Designing a minibinder against a DUF1822 domain-containing protein

This site on a DUF1822 domain-containing protein from Cyanophyceae poses a two-part chemical problem. A strand offers backbone groups for hydrogen bonding, while the helical surface beside it mixes oily side chains with charged ones. The binder has 64 residues with which to meet both.

The target sequence, possibly one domain of the protein: MSAVTLTDRQIWDELAKLLAPINIDRIATQHLEACNYTIRGYWDSNNKFYEEIALIHPICADLIGRSIGTNLTNNHPNSDWIKLKILLKADLSASKKDLVNDEEDDEIGELTLILDTNLKVIDENWSIDLESPFVIAKIQPN

The starting binder: MITLTVQRDRSGGEYSAKYTLTNDNGNSIEIVLDYDDEIYIEFDDSIDLEEFEEFVDYFLELLQ

Folding the sequences together gives this model.
């Protein structure tokens, strides 16, 4: 029996609650500060492992995508989630004008956060541009 | 006025359906039903609650 139908208005009413305003700057800054602007354990696209990736701050966080969703089978009491896709860029507005005119790339990478309905971060995924001058990557055996 | 585009993107065989709804202002949402009994909606940060409800009303009318 197909227990789930897309015609159930309650499902859509529940998803609508996830559209509440979200303070992206606060969420991103709190997350970056909580990890001390440092990623521990990072596999790049070539399957190379880096023990530590340090991000040079200050950092601008721009929301570039939001997803909201739910699991229709109700396997868990709290099955709703919010996904935030955040573009990280160096925040060059605060101080330095040491920029070369052909230096246009201030990109650091992307941070994807999965939040629960209380806006608590429950998962993360980083995609970091390791060639960025604002990224310090270490391969260091212990 | 809302328009619908339906895509069957089956290159990996993982999607059940993807529905793209676009309004006259150029704002859009994508409703994805995947085989893992999950529904999710992807959108830029430009959509508000009123627009969301209009997309949902239109979508539910289509399913009847």
């Amino acid at each position: 029996m197909s227990a789930v139908t897309l015609t159930d208005r309650q499902i859509w009413d529940e998803l609508a609650k996830l559209l509440a305003p979200i303070n992206i700057d606060r969420i991103a800054t709190q997350h970056l500060e909580a990890c001390n602007y440092t990623i521990r354990g990072y596999w790049d696209s070539n399957n190379k492992f880096y023990e530590e990736i340090a991000l040079i701050h200050p950092i601008c966080a721009d929301l570039i995508g939001r997803s909201i969703g739910t699991n229709l089978t109700n396997n868990h009491p709290n099955s709703d989630w919010i996904k935030l896709k955040i573009l990280l860029k160096a925040d060059l507005s605060a101080s330095k004008k040491d920029l070369v005119n052909d230096e246009e790339d201030d990109e650091i990478g992307e941070l994807t956060l999965i939040l629960d309905t209380n806006l608590k971060v429950i998962d993360e995924n980083w995609s970091i541009d390791l060639e960025s001058p604002f990224v310090i990557a270490k391969i260091q055996p212990n | 006025m809302i328009t619908l585009t339906v895509q069957r993107d089956r290159s990996g065989g993982e999607y059940s359906a993807k529905y793209t709804l676009t309004n006259d202002n150029g704002n859009s949402i994508e409703i994805v039903l995947d085989y893992d009994d999950e529904i999710y909606i992807e959108f830029d940060d430009s959509i508000d609650l009123e627009e969301f409800e209009e997309f949902v009303d239109y979508f539910l009318e289509l399913l009847q």

All structures and binding changes here are computed predictions, not measurements.

At the start, the binder's fourth strand pairs with the backbone of target Arg66, Ile68, Thr70 and Leu72. Its helix lies over target Leu6, Trp12, Leu19 and their neighbours, and binder Asp57 forms a salt bridge with target Arg9. Each mutant is made from, and compared with, the working design, meaning the best so far. All swaps are in the binder.

Changing loop aspartate 48 to leucine is predicted to be tolerated, with no real gain. The aspartate only grazes target Leu19, and the leucine finds no lasting partner, so its oily surface seems to go unused. The working design stays.

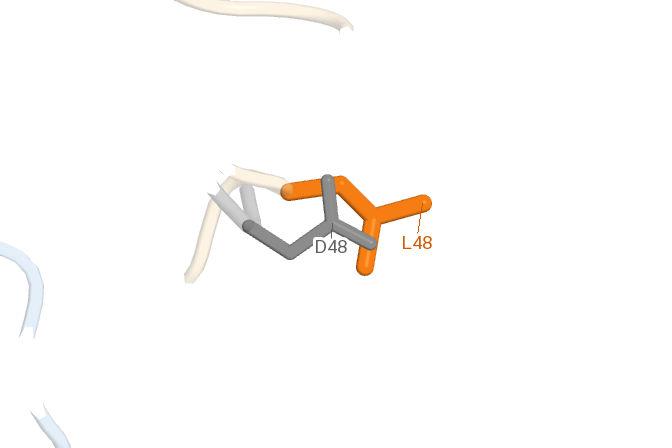
Aspartate 48 to leucine, old side chain gray and new orange, with no target residue (blue in close-ups) near enough to draw. Each close-up shows one of several predicted models, with close polar atoms joined by dashes; the text follows the consensus of the predictions, so the two can differ.

With helix leucine 60 swapped to isoleucine, the binder is predicted to bind more tightly. Position 60 keeps target Thr7 and Trp12 but gives up Arg9, which binder Val56 now touches. Branching nearer the backbone may let the helix settle better in this setting, though the contacts offer little explanation. Ile60 is carried forward.

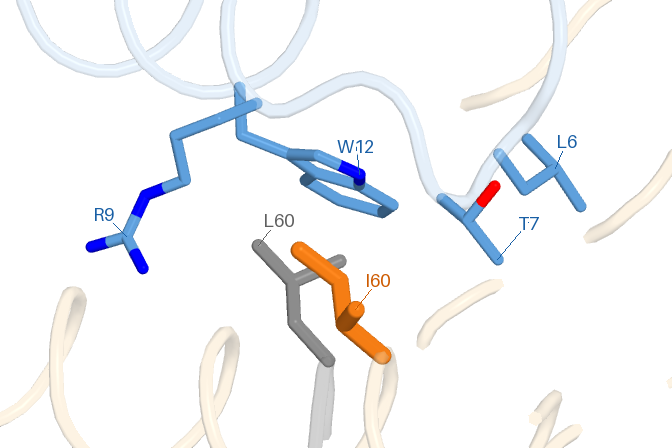
Leucine 60 to isoleucine, beside target Leu6, Thr7, Arg9 and Trp12.

Isoleucine 47 to asparagine, isoleucine 60 to tryptophan and glutamine 64 to leucine are together strongly disfavored by the calculation. The original residues meet target Leu19, Thr7 and Trp12, but the mutant cannot be placed reliably. A bulky tryptophan or a polar loop residue could be responsible. None is kept.

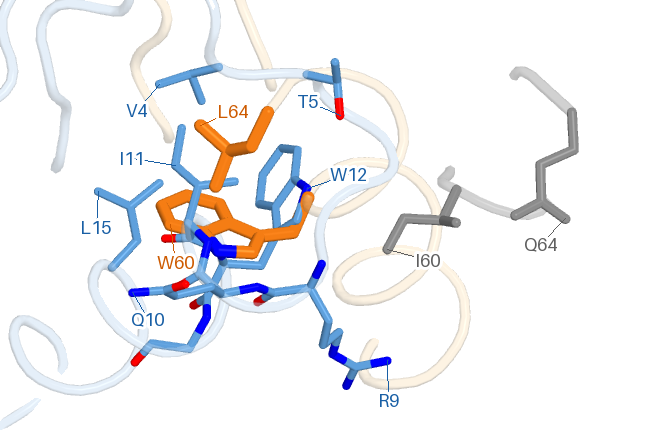
Isoleucine 60 to tryptophan and glutamine 64 to leucine, laid onto the earlier pose near target Val4, Arg9 and Trp12.

Swapping helix phenylalanine 59 to methionine is predicted to be very damaging. The ring rests against target Leu6 and Trp12, and without it no dependable binding arrangement emerges. Since methionine is also oily, the ring's size and rigidity probably matter. Phe59 stays.

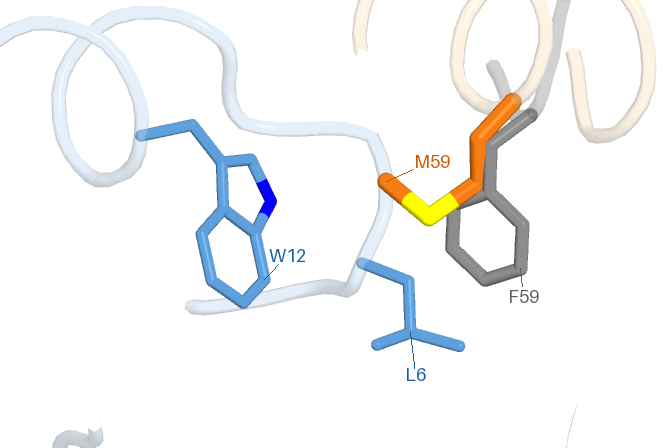
Phenylalanine 59 to methionine, with target Leu6 and Trp12.

Aspartate 37 to glycine, in the fourth strand, leaves predicted binding about the same and is not adopted. Contact with target Thr73 disappears, but the backbone hydrogen bond to target Leu72, which needs no side chain, survives.

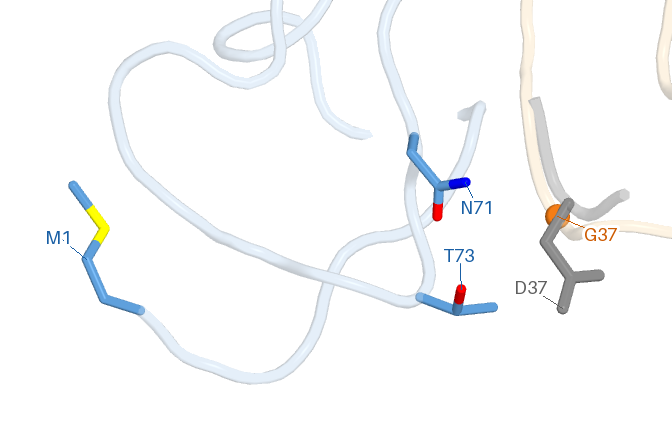
Aspartate 37 to glycine, near target Met1, Asn71 and Thr73.

Pairing phenylalanine 59 to methionine with isoleucine 60 to asparagine is expected to hurt badly. Both original residues lie against target Trp12, and the mutant's position is uncertain. Methionine alone has a similar predicted outcome, so this says little about asparagine. The pair is dropped.

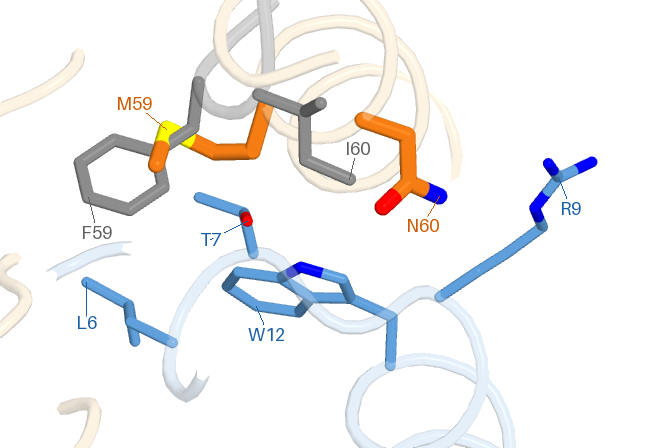
Phenylalanine 59 to methionine and isoleucine 60 to asparagine, with target Leu6, Thr7, Arg9 and Trp12.

For isoleucine 39 to leucine with phenylalanine 43 to leucine, both in the fourth strand, the predicted effect is positive. Leu39 still touches target Leu6, Trp12 and Leu72, Leu43 still touches target Leu19, Arg66 and Ile68, and both keep their backbone bonds. Elsewhere the binder gains a hydrogen bond to target Thr73 and packing against Leu63 and Ala16, while binder Leu33 leaves target Leu6. The reshaped oily side chains may seat the binder better, but neither can be credited alone. Both enter the working design.

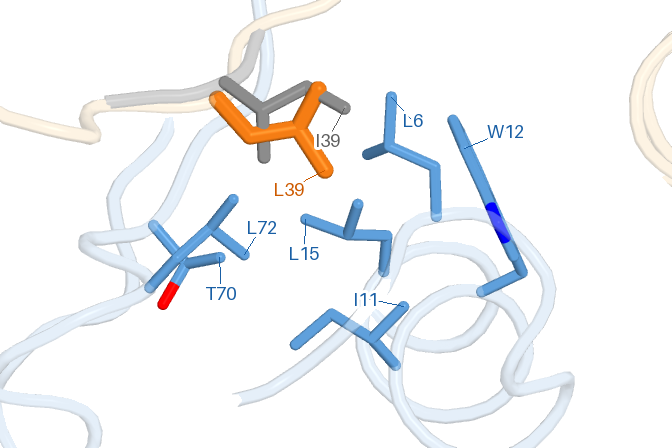
Isoleucine 39 to leucine, among target Leu6, Trp12, Thr70 and Leu72.

A mutant carrying leucine 33 to methionine and phenylalanine 59 to glutamate is predicted to bind far more weakly and is set aside. Its modelled placement is unreliable. Third-strand Leu33 only skims target Leu72, so the likelier cause is a charge replacing the ring beside target Leu6 and Trp12.

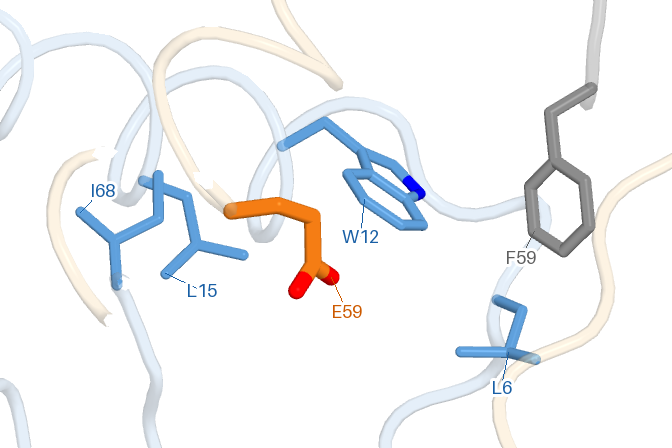
Phenylalanine 59 to glutamate, overlaid on the earlier pose with target Leu6, Trp12, Leu15 and Ile68.

Glutamate 38 to aspartate, leucine 49 to threonine and phenylalanine 52 to tyrosine have a strongly negative predicted effect. On the strand, the shorter Asp38 keeps hydrogen bonds to target Asn71 and Trp81 but stops packing against the former. In the helix, Thr49 adds target Leu19, while Tyr52 loses target Ala16 and Ile68. Binder Ile31 and Leu39 also lose target Trp12. Tyrosine's hydroxyl may suit this oily patch poorly, although it is not tested alone. The working design is unchanged.

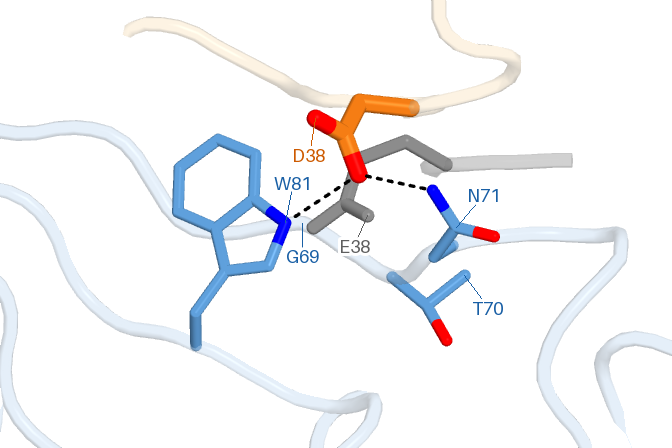
Glutamate 38 to aspartate, with target Gly69, Thr70, Asn71 and Trp81.

Taking leucine 39 back to isoleucine and leucine 43 to threonine is heavily disfavored by the calculation. The backbone bonds persist, but Thr43 loses the packing against target Leu19, Arg66 and Ile68, and Ile39 loses target Leu6. Threonine is probably too small and polar, and strand pairing alone appears insufficient. Both leucines stay.

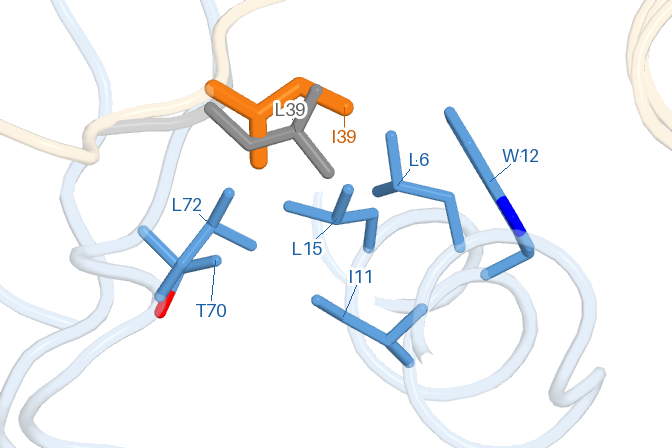
Leucine 39 to isoleucine, among target Leu6, Trp12, Thr70 and Leu72.

Combining isoleucine 31 to tyrosine, glutamate 38 to arginine and isoleucine 41 to leucine is predicted to be severely damaging. Both strand isoleucines contact target Trp12, and Glu38 hydrogen-bonds to target Asn71 and Trp81. With no trustworthy structure of the new complex, added bulk and reversed charge cannot be told apart as causes. All three are discarded.

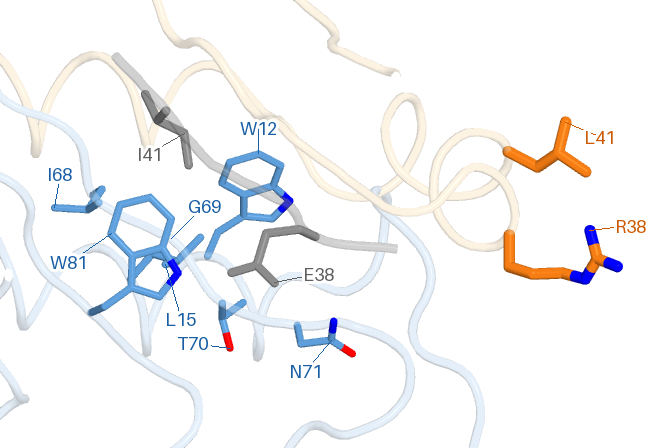
Isoleucine 41 to leucine and glutamate 38 to arginine, placed on the earlier pose by target Trp12, Ile68, Asn71 and Trp81.

In the helix, glutamate 53 to leucine with phenylalanine 59 to threonine is expected to hurt greatly, and the mutant is not kept. Glu53 only brushes target Arg9, whereas Phe59 covers target Leu6 and Trp12. The new contacts cannot be assigned, but the earlier mutants point to the missing ring.

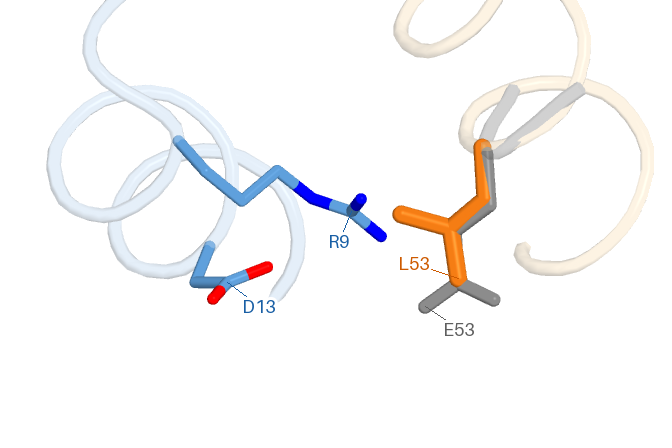
Glutamate 53 to leucine, near target Arg9 and Asp13.

With isoleucine 31 to threonine and aspartate 45 to phenylalanine, predicted binding is much weaker. Third-strand Ile31 touches target Trp12 and loop Asp45 touches target Leu63, but the mutant has no well-defined placement. Poorer cover of the tryptophan is one possible cause. Neither swap is retained.

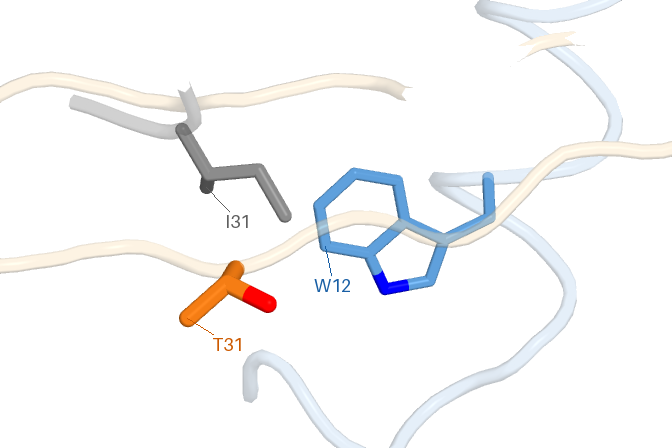
Isoleucine 31 to threonine, superimposed on the earlier pose beside target Trp12.

Isoleucine 41 to valine, leucine 49 to alanine and glutamate 53 to leucine are together predicted to be advantageous. On the strand, Val41 keeps its backbone bond to target Ile68 but no longer packs against that residue or Trp12. In the helix, Ala49 still meets target Ala16, Leu53 now covers target Trp12 and Ala16, and binder Phe52 gains target Trp12 and Leu15. A hydrogen bond to target Arg66 appears and the one to Thr73 goes. Two smaller side chains may make room for the helix, while leucine supplies oily surface in place of a charge. All three share the credit and join the working design.

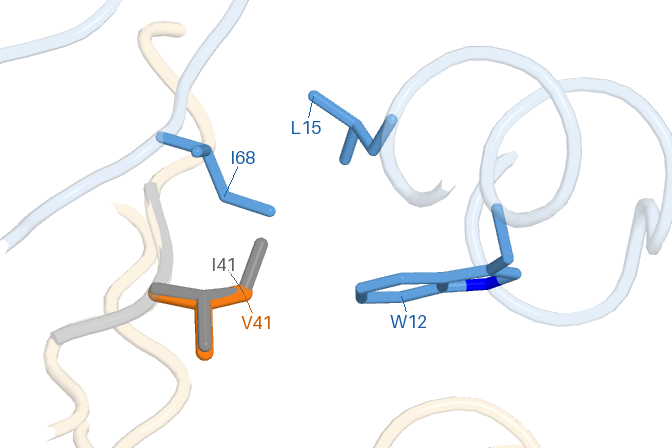
Isoleucine 41 to valine, with target Trp12, Leu15 and Ile68.

For leucine 43 to lysine, the predicted effect is sharply negative. Lysine keeps the backbone bond and the contact with target Leu19, but brings a positive charge close to target Arg66, where leucine packs. Repulsion is the likely cause, and binder Glu38 also loses target Asn71. Leu43 remains.

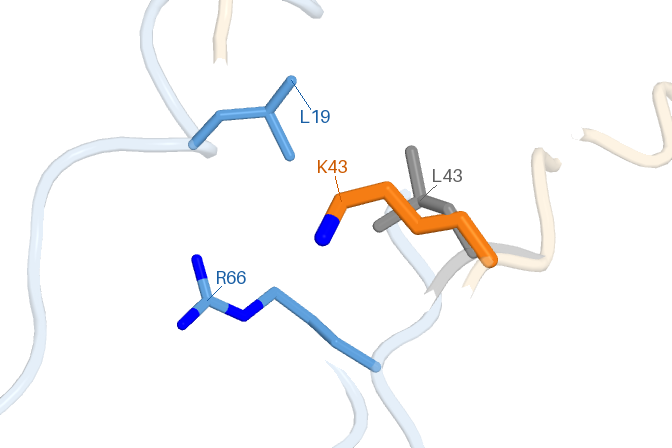
Leucine 43 to lysine, beside target Leu19 and Arg66.

Glutamate 42 to aspartate with isoleucine 60 back to leucine is predicted to be tolerated, leaving the working design as it is. Asp42, on the strand, forms a hydrogen bond to target Ser67, while binder Leu53 loses target Trp12. Either residue at 60 now touches target Thr7, Arg9 and Trp12. The swaps may offset each other, or isoleucine's earlier advantage may depend on its surroundings.

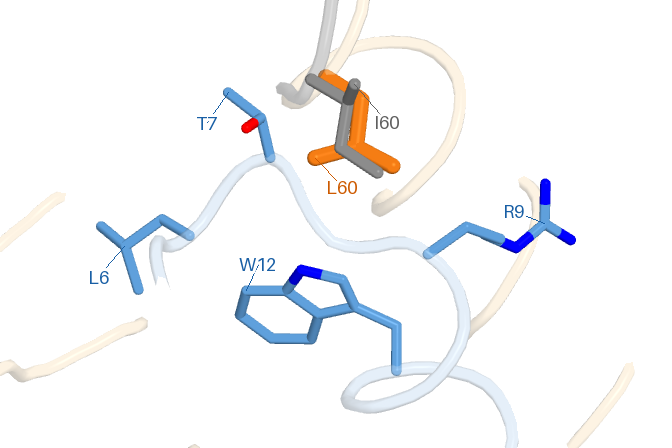
Isoleucine 60 to leucine, with target Leu6, Thr7, Arg9 and Trp12.

Aspartate 37 to glycine, applied to the present working design, is expected neither to help nor to hurt. Again the backbone bond to target Leu72 holds and contact with target Thr73 goes. Binder Tyr19 and Val41 reach target Leu6 and Ile68, respectively, without net predicted benefit. Asp37 stays.

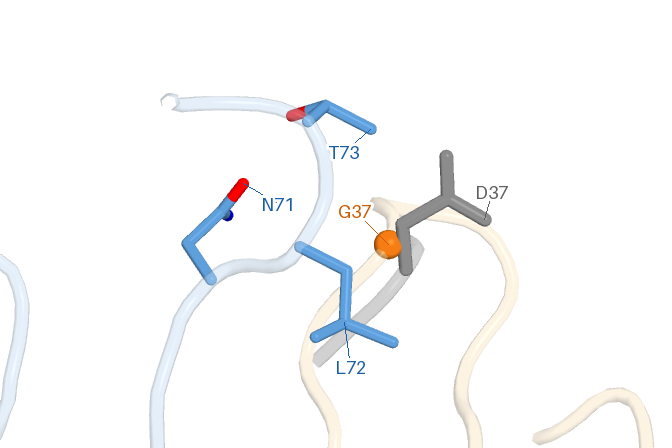
Aspartate 37 to glycine, near target Asn71, Leu72 and Thr73.

Swapping loop aspartate 45 to proline has a roughly neutral predicted effect and is not carried forward. Proline keeps target Leu63 and adds target Ile64, but binder Asp44 loses its backbone hydrogen bond to target Arg66, perhaps an even trade.

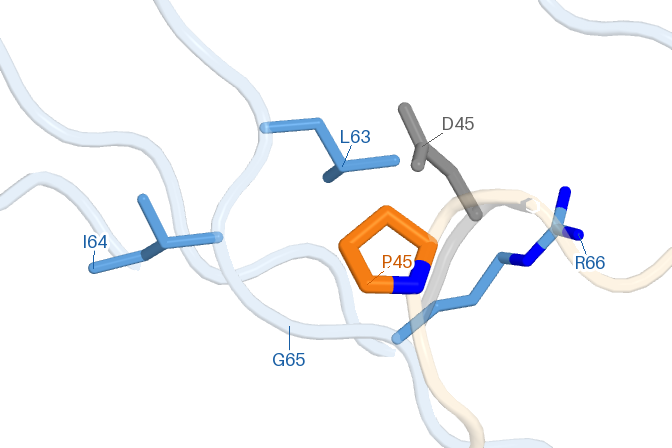
Aspartate 45 to proline, with target Leu63, Ile64, Gly65 and Arg66.

The best design overall carries Leu39, Val41, Leu43, Ala49, Leu53 and Ile60. It is predicted to bind far more tightly than the start, with a confidently modelled interface.

Its sequence: MITLTVQRDRSGGEYSAKYTLTNDNGNSIEIVLDYDDELYVELDDSIDAEEFLEFVDYFIELLQ

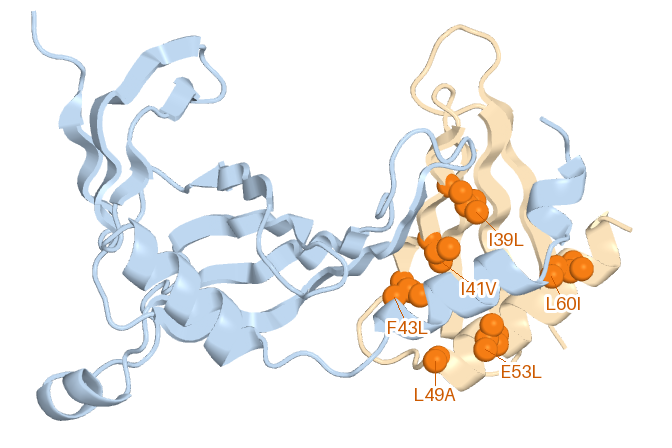
The final complex, target pale blue and binder pale orange, with side chains that differ from the start as orange spheres.

The predictions favor a binder that pairs its strand, through positions 37, 39, 41 and 43, with the target's backbone and surrounds target Trp12 with oily side chains. On the binder, that means Ile31, Leu39, Phe52, Leu53, Val56, isoleucine or leucine at 60 and, most clearly, the ring of Phe59. Position 43 is best oily and uncharged beside target Leu19 and Arg66, while binder Glu38 and Asp57 provide polar contacts. Small residues at 41 and 49 are favored in combination with Leu53, and side chains at 37, 45 and 48 have some latitude. The calculation disfavors every mutant that replaces Phe59, as well as lysine at 43. On the weaker evidence of combined swaps, it also argues against polar or bulkier residues at 31, 52 and 60, and against threonine at 43.